Student: The target is a CoA-binding domain-containing protein from Bacteria candidate phyla, possibly just one domain of it.

Target sequence: MSTLALIGASENPESLAFRLFTRLREGGFEVVPINPKYQTIAGAPCFASLSELKTTPEVVIFMVNPKLTLQILPQVVELKIKKVWFQPGTFDDEVLEFCKQNNLKVEHEKCLLIAPITTLETFIQGK

Starting minibinder: DDGWPSGENFELIMRVYFVLMIGKRNPGVMTKDEVRKKYDDLVNELKRRAEKDPNAKRLLDRHSKKMEKMLKKVLAQ

In silico complex, binder last:
């Protein structure tokens, strides 16, 4: 079973981040929400950072602005996580260059709120 | 605004990209006119906020070029 980390989860039910978290859980993924502002999100434990996780996630999904994305990415590399998925609006050229320099597998042209949920499974399993 | 999704200004940016991605990937879901209308509504709200909120202005300036480029591609389909 693949564990996903969602950086930028939100308790606000009207937010795109809450919709994404809910959609991923209903799709059968084990999703760990990360946002230092919350203790729980939709009944699930929420963590302040990737370093608090006891299980290394297979993919980190970003829903934070590009500056914060770039600040978090070194931790992804330190934890030996190889796959990152950037939701629209969460990256810039500097973010993508960092990923290239560190040989991360990147998806940044699709949106998990739109794409079939099997798209994420293909990203996880494919080369 | 610390860049976490609880920030109201960044939520508007994400919603602009969401509308554009629907237009690009799922043209049967929204017409070009609906994409343009929703795009304009969201960007006009950001512009109104940017007149008094430096964080909104910074986000709008950072994202405008990419958002406009994507809109033009959606409308040209």
């Amino acid at each position: 079973m693949s564990t996903l980390a969602l950086i930028g989860a939100s308790e606000n039910p009207e937010s795109l981040a809450f919709r994404l978290f809910t959609r991923l859980r209903e799709g059968g993924f084990e999703v760990v929400p990360i946002n230092p502002k919350y203790q729980t999100i939709a009944g699930a434990p929420c963590f302040a950072s990737l370093s608090e996780l006891k299980t290394t996630p297979e993919v980190v999904i970003f829903m934070v602005n590009p500056k914060l994305t770039l600040q978090i990415l070194p931790q992804v590399v330190e934890l030996k996580i190889k796959k990152v998925w950037f939701q629209p609006g969460t990256f810039d050229d500097e973010v993508l260059e960092f990923c290239k320099q560190n040989n991360l597998k990147v998806e940044h042209e699709k949106c998990l709120l739109i794409a079939p949920i099997t798209t994420l499974e293909t990203f996880i399993q494919g080369k | 605004d610390d860049g976490w999704p609880s920030g109201e200004n960044f939520e508007l940016i994400m919603r602009v990209y969401f509308v554009l991605m629907i237009g690009k990937r799922n043209p049967g879901v929204m017409t070009k006119d609906e994409v343009r209308k929703k795009y304009d509504d969201l960007v006009n709200e950001l512009k109104r906020r940017a007149e008094k909120d430096p964080n909104a202005k910074r986000l709008l300036d950072r994202h405008s070029k990419k958002m406009e480029k994507m809109l033009k591609k959606v409308l040209a389909q």

Tutor: The structures here are modelled, and every effect on binding is a prediction rather than a measurement.

Student: Binder F10 rests on target V64 and N65, while binder R15 lies against target L16 and hydrogen-bonds to the E14 backbone. How would F10V/R15Q change engagement?

Tutor: It is predicted to weaken it sharply, so the start remains our reference, the best design so far. V10 makes no lasting contact, probably being too short. Q15 keeps L16 but loses the hydrogen bond. Either loss could be responsible.

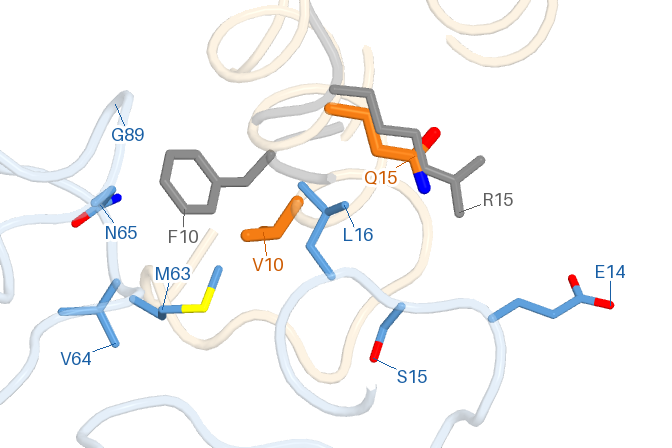
F10V/R15Q near target E14, L16, V64 and N65, with old side chains in gray, new ones in orange and target residues in blue. The close-ups each come from a single predicted structure, whose polar contacts are dashed; the description keeps to bonds found in a majority of the models.

Student: Binder G7 has no stable contact, and F18 sits against target L16, C111, L113 and I114. Could G7E/F18Y weaken the interaction?

Tutor: Unlikely; it should strengthen it, and this variant becomes the reference. E7 hydrogen-bonds to target S10 and Y38 and leans on Y38, plausibly adding an anchor where glycine offers no side chain. Y18 keeps those hydrophobic neighbors except C111. Neither mutation can claim the gain alone.

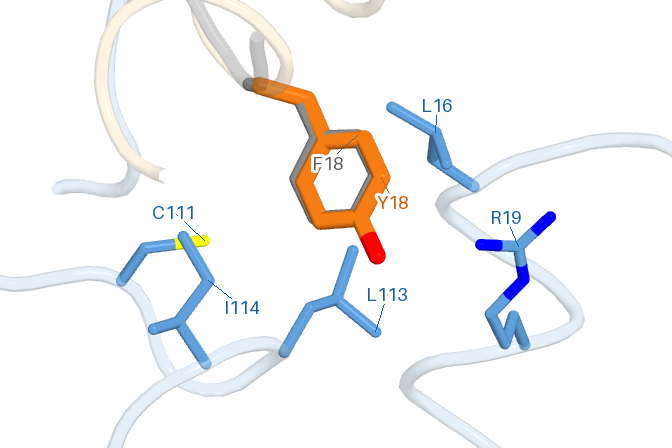
F18Y among target L16, R19, C111, L113 and I114.

Student: Binder E11 touches target S15 and hydrogen-bonds to the L16 backbone. Is F10M/E11K, which also replaces the ring on target V64 and N65, predicted to strengthen or weaken binding?

Tutor: Predicted to weaken it greatly, with no reliable bound arrangement. E11 probably accepts its hydrogen bond from a backbone NH, which lysine's positive tip cannot do, though F10M may contribute too.

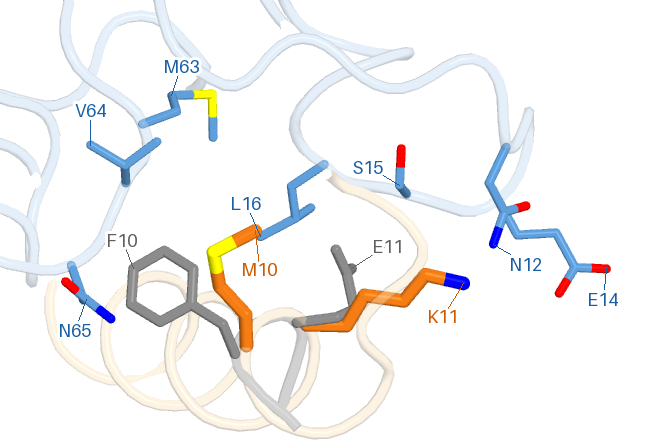
F10M/E11K overlaid on the reference pose, near target S15, L16, V64 and N65.

Student: Quick sanity check on F10M/R15H, replacing the binder's contacts with target V64 and N65 and with E14 and L16: gain, loss, or wash?

Tutor: A large predicted loss. M10 still reaches V64 and N65, and H15 touches L16, but the bond to the E14 backbone disappears. Histidine may lack the reach, or flexible methionine may substitute poorly for a flat ring.

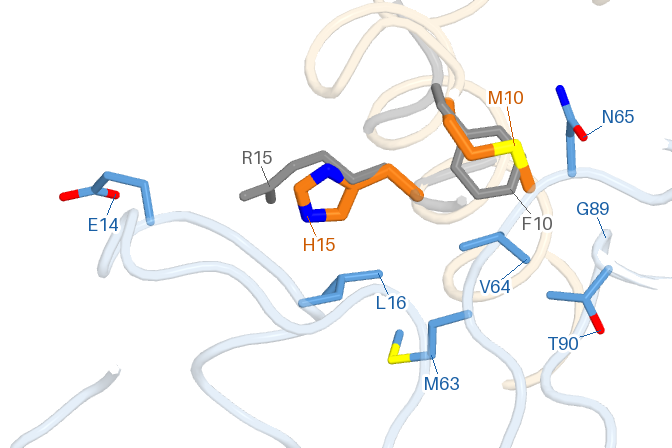
F10M/R15H near target E14, L16, V64 and N65.

Student: Binder P5, in the opening loop, only grazes target N65 and L68. Does P5E compromise binding relative to the reference?

Tutor: No, it's a predicted improvement, and we carry it forward. E5 settles against N65, and binder W4 regains a contact with target G8. Glutamate offers a longer, polar side chain, and removing proline may let the loop seat better.

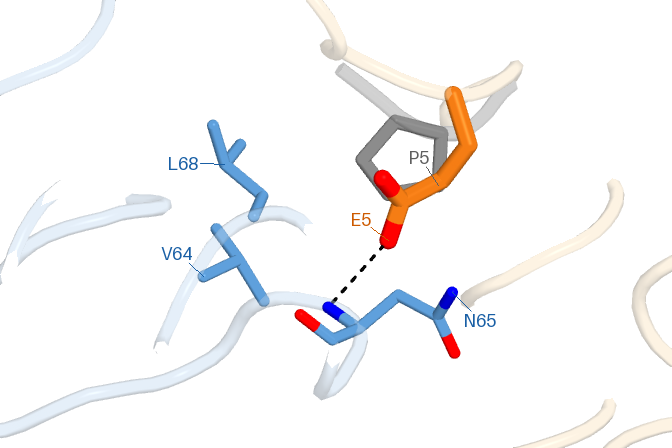
P5E beside target V64, N65 and L68.

Student: Binder W4 nestles among target G8, N35, P36, V64 and L68, with F10 also on V64. I'm tempted to drop W4S/F10Y from the panel. Would that mean missing a better binder?

Tutor: No, drop it; predicted binding declines steeply, and no convincing pose emerges. Serine cannot fill the space of tryptophan, which is the likelier cause, but tyrosine's added hydroxyl isn't cleared.

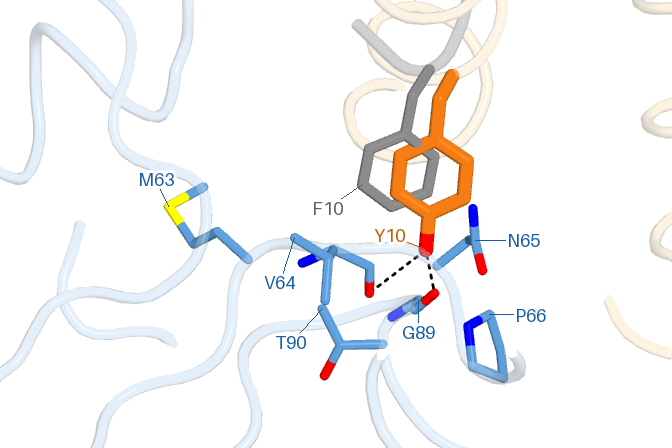
F10Y near target M63, V64, N65 and P66.

Student: How would F10S/E11M change engagement, given that the old residues touch target V64 and N65, and S15 and L16?

Tutor: It should weaken it severely, and the binder's placement is again uncertain. Serine gives up the ring's hydrophobic surface and methionine gives up the carboxylate, so two neighboring anchors probably go at once.

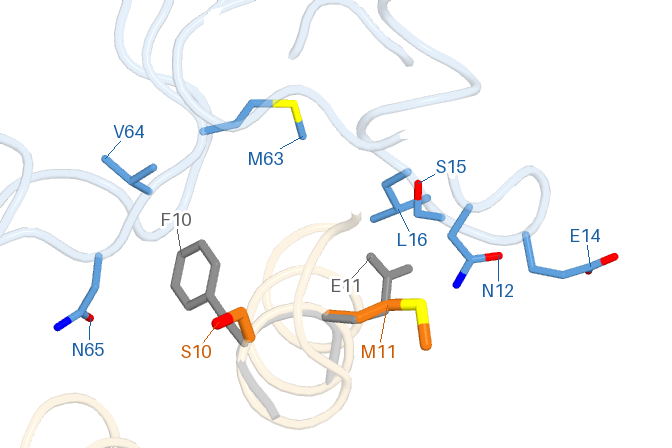
F10S/E11M superimposed on the reference pose, near target S15, L16, V64 and N65.

Student: Could E11Y alone, at the position holding target S15 and the L16 backbone, weaken the interaction?

Tutor: Yes, it likely weakens it a great deal. Y11 lies against target E14 and S15 and hydrogen-bonds to the E14 backbone instead of L16. Binder W4 and E5 also lose their contacts with target G8 and N65. Apparently a bond elsewhere cannot replace a small acidic group at L16.

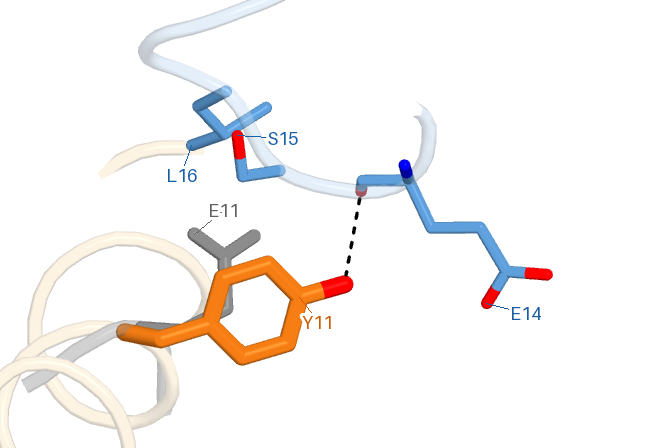
E11Y beside target E14, S15 and L16.

Student: Binder D2 brushes target L68 and Q71, and Y17 covers target P88 and G89. Is D2R/Y17K predicted to strengthen or weaken binding?

Tutor: Predicted to weaken it substantially. R2 stays peripheral, while K17 hardly reaches G89. Binder E7 also moves from target S10 and Y38 to V64 and N65. I suspect the lost ring, since aromatics lie well against proline and glycine, but the mutations aren't separated.

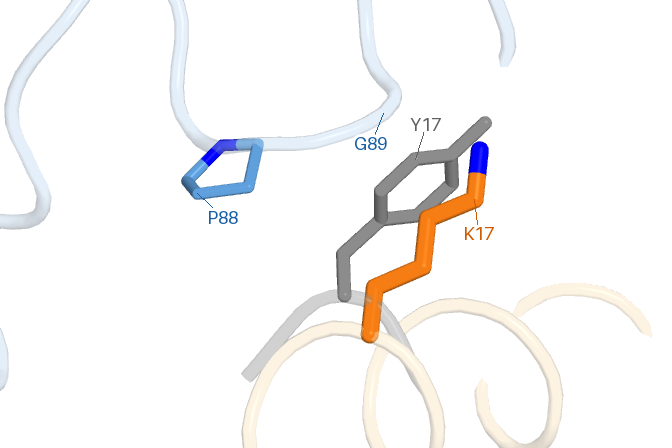
Y17K beside target P88 and G89.

Student: Quick sanity check on E11D, shortening the acid at target S15 and L16: gain, loss, or wash?

Tutor: A predicted wash, so the reference keeps E11. Aspartate preserves both the S15 contact and the hydrogen bond to the L16 backbone. The carboxylate seems to matter more than the exact length.

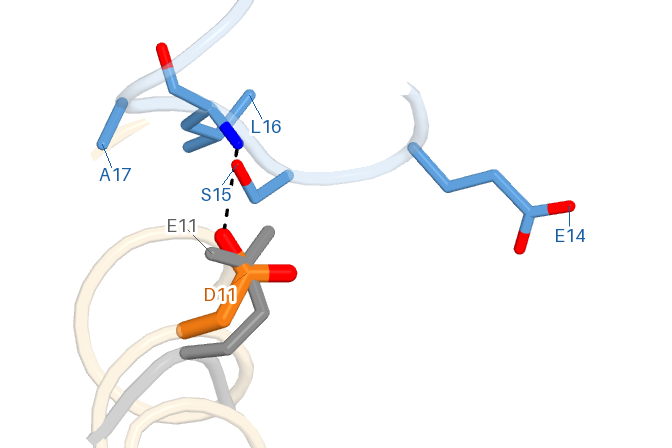
E11D near target E14, S15, L16 and A17.

Student: Besides bonding to target S10 and Y38, binder E7 forms a salt bridge with target K37, and E11 holds S15 and L16. Does E7K/E11R compromise binding?

Tutor: Yes, heavily, in the prediction. K7 finds no lasting partner, and R11 merely skims target N12 and S15. Reversing the charges plausibly makes K37 repulsive and removes the acceptor for the L16 backbone.

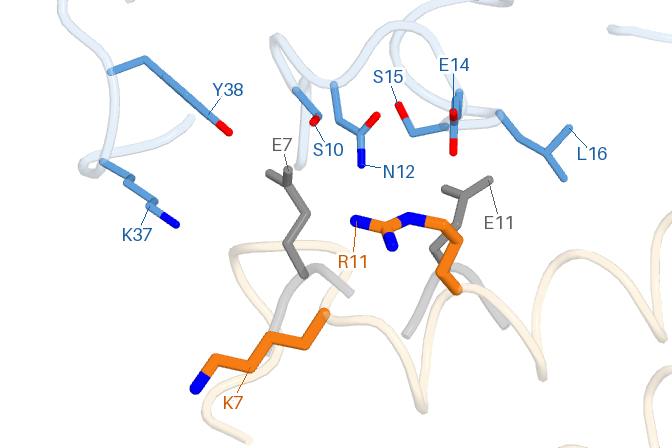
E7K/E11R near target S10, S15, L16, K37 and Y38.

Student: Binder E45, on the second helix, has no regular target contact. Would dropping E45I mean missing a better binder?

Tutor: No, it should bind about the same, and the reference stands. I45 doesn't engage the target either, so its added hydrophobic surface presumably has nothing to offer the interface.

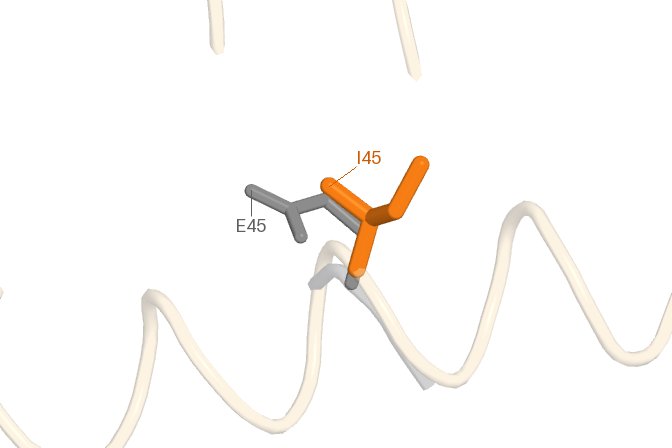
E45I, with no target residue close enough to draw.

Student: Binder Y18 touches target L16, L113 and I114 and hydrogen-bonds to R19. How would Y18L change engagement?

Tutor: It leaves predicted engagement about unchanged, so Y18 stays. Leucine retains only L16, and the contacts don't explain why that costs so little. It does hint that G7E mattered more than F18Y in their shared gain.

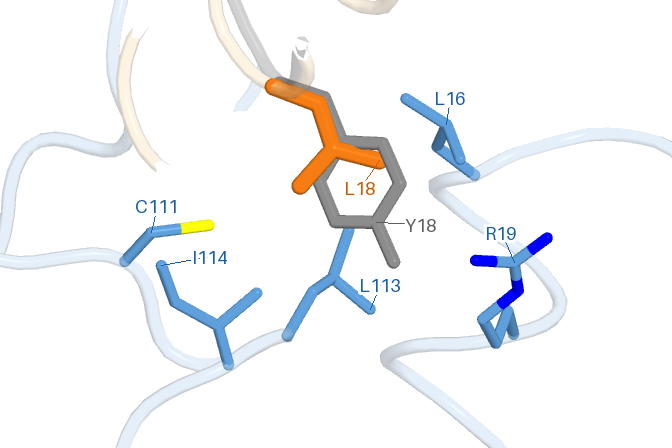
Y18L among target L16, R19, L113 and I114.

Student: Could R15Y/Y18Q weaken the interaction? Both old residues touch target L16, with R15 bonding to the E14 backbone and Y18 to R19.

Tutor: Yes, it likely weakens it markedly. Y15 keeps L16 without the backbone bond, and Q18 touches target C111 and I114 instead of L16 and R19. A polar amide may suit this greasy patch poorly, though the missing arginine could matter as much.

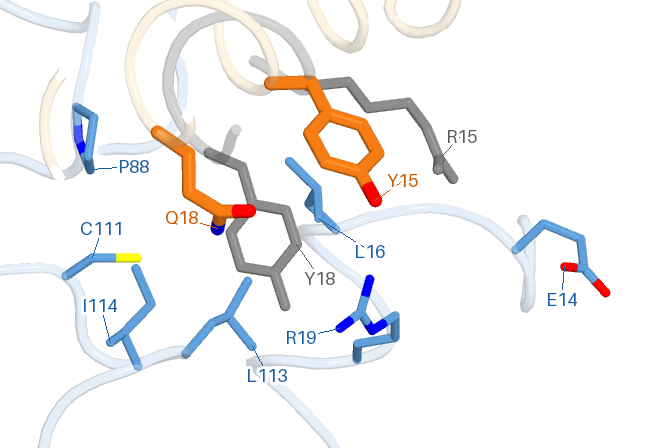
R15Y/Y18Q near target E14, L16, R19, C111 and I114.

Student: With binder D2 just skirting target L68 and Q71, and F10 on V64 and N65, is D2Y/F10I predicted to strengthen or weaken binding?

Tutor: Predicted to weaken it considerably. Both new residues keep the old partners, but binder Y18 loses target L16 and binder H63 loses target P66. Branched isoleucine may seat the helix differently, although D2Y can't be excluded.

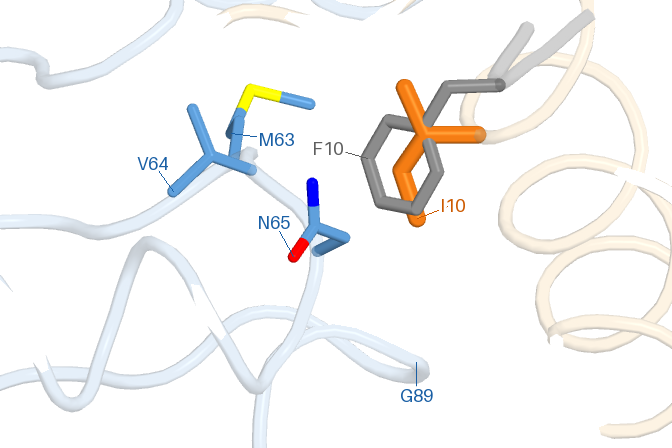
F10I near target M63, V64, N65 and G89.

Student: Binder R62, on the third helix, leans on target P66. R62L: gain, loss, or wash?

Tutor: A wash in the model, so it isn't adopted. L62 makes no persistent contact, while binder F10 picks up target M63. Arginine's contact with P66 appears dispensable.

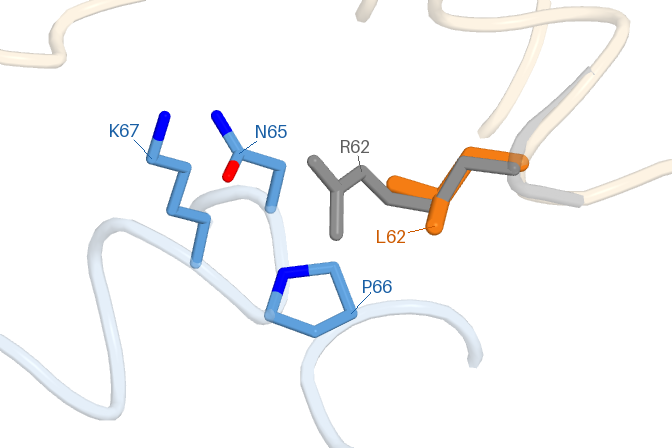
R62L near target N65, P66 and K67.

Student: Binder W4 fills the space among target G8, N35, P36, V64 and L68, and Y17 lies over P88 and G89. Does W4Y/Y17M compromise binding?

Tutor: Yes, it is expected to. Y4 retains only P36, whereas M17 keeps both its partners. That points toward tryptophan's larger double ring being needed, without proving methionine harmless.

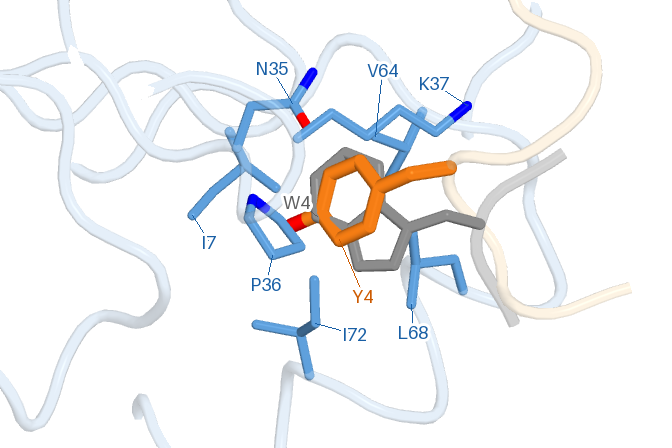
W4Y near target I7, N35, P36, V64 and L68.

Student: Binder N26 scarcely reaches target I114, and R62 rests on P66. If I drop N26L/R62E, would I miss a better binder?

Tutor: Yes, keep it; it is predicted to bind better and becomes the reference. L26 presses against I114, a natural hydrophobic pairing, and E62 hydrogen-bonds to target N65. Simply removing arginine made little difference with R62L, so the new contacts probably help, but their shares are unknown.

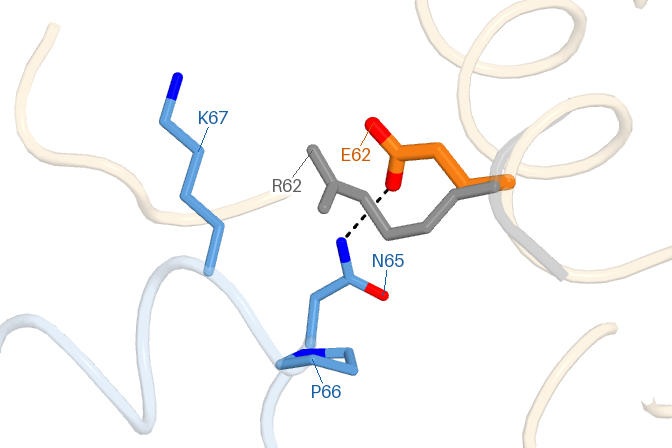
R62E near target N65, P66 and K67.

Student: Which design comes out best overall?

Tutor: This one, carrying P5E/G7E/F18Y/N26L/R62E. It is predicted to bind far better than the start, with a confidently modelled interface.

Final sequence: DDGWESEENFELIMRVYYVLMIGKRLPGVMTKDEVRKKYDDLVNELKRRAEKDPNAKRLLDEHSKKMEKMLKKVLAQ

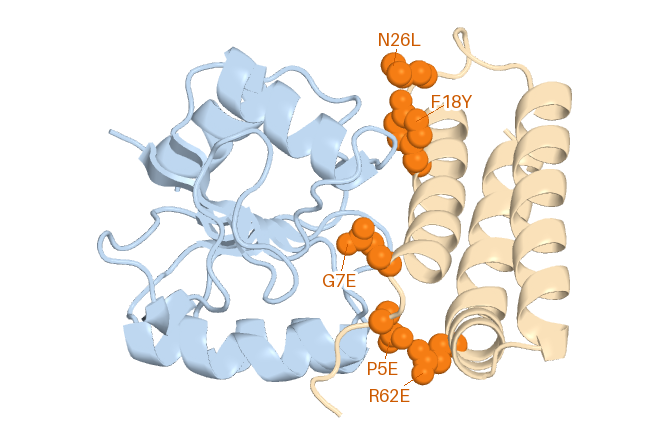
The final complex, with the target in pale blue, the binder in pale orange and side chains that differ from the start as orange spheres.

Student: So what does this target want from a binder?

Tutor: The predictions favor a few large rings supported by well-placed polar groups. The rings are binder W4 between target P36, V64 and L68, F10 on target V64 and N65, and Y17 over target P88 and G89. Binder R15 supplies a long hydrogen-bond donor to the target's E14 backbone. Every variant replacing one of these fares worse, though always with another mutation present.

The clearest single preference is an acid at binder position 11, glutamate or aspartate, facing the target's L16 backbone. Glutamates also appear favored at binder position 7, beside target S10, K37 and Y38, and at 5 and 62, both bonding to target N65.

The patch around target L16, L113 and I114 seems to want hydrophobic cover. Tyrosine or leucine serves at binder position 18, and binder M21 and L26 extend the cover to target C111 and I114.

The predictions argue against positive charges at binder positions 7 and 11, a bulky ring at 11, and giving up the rings at 4, 10 and 17 or the arginine at 15. Adding hydrophobic surface away from the target, as at position 45, brings no expected benefit.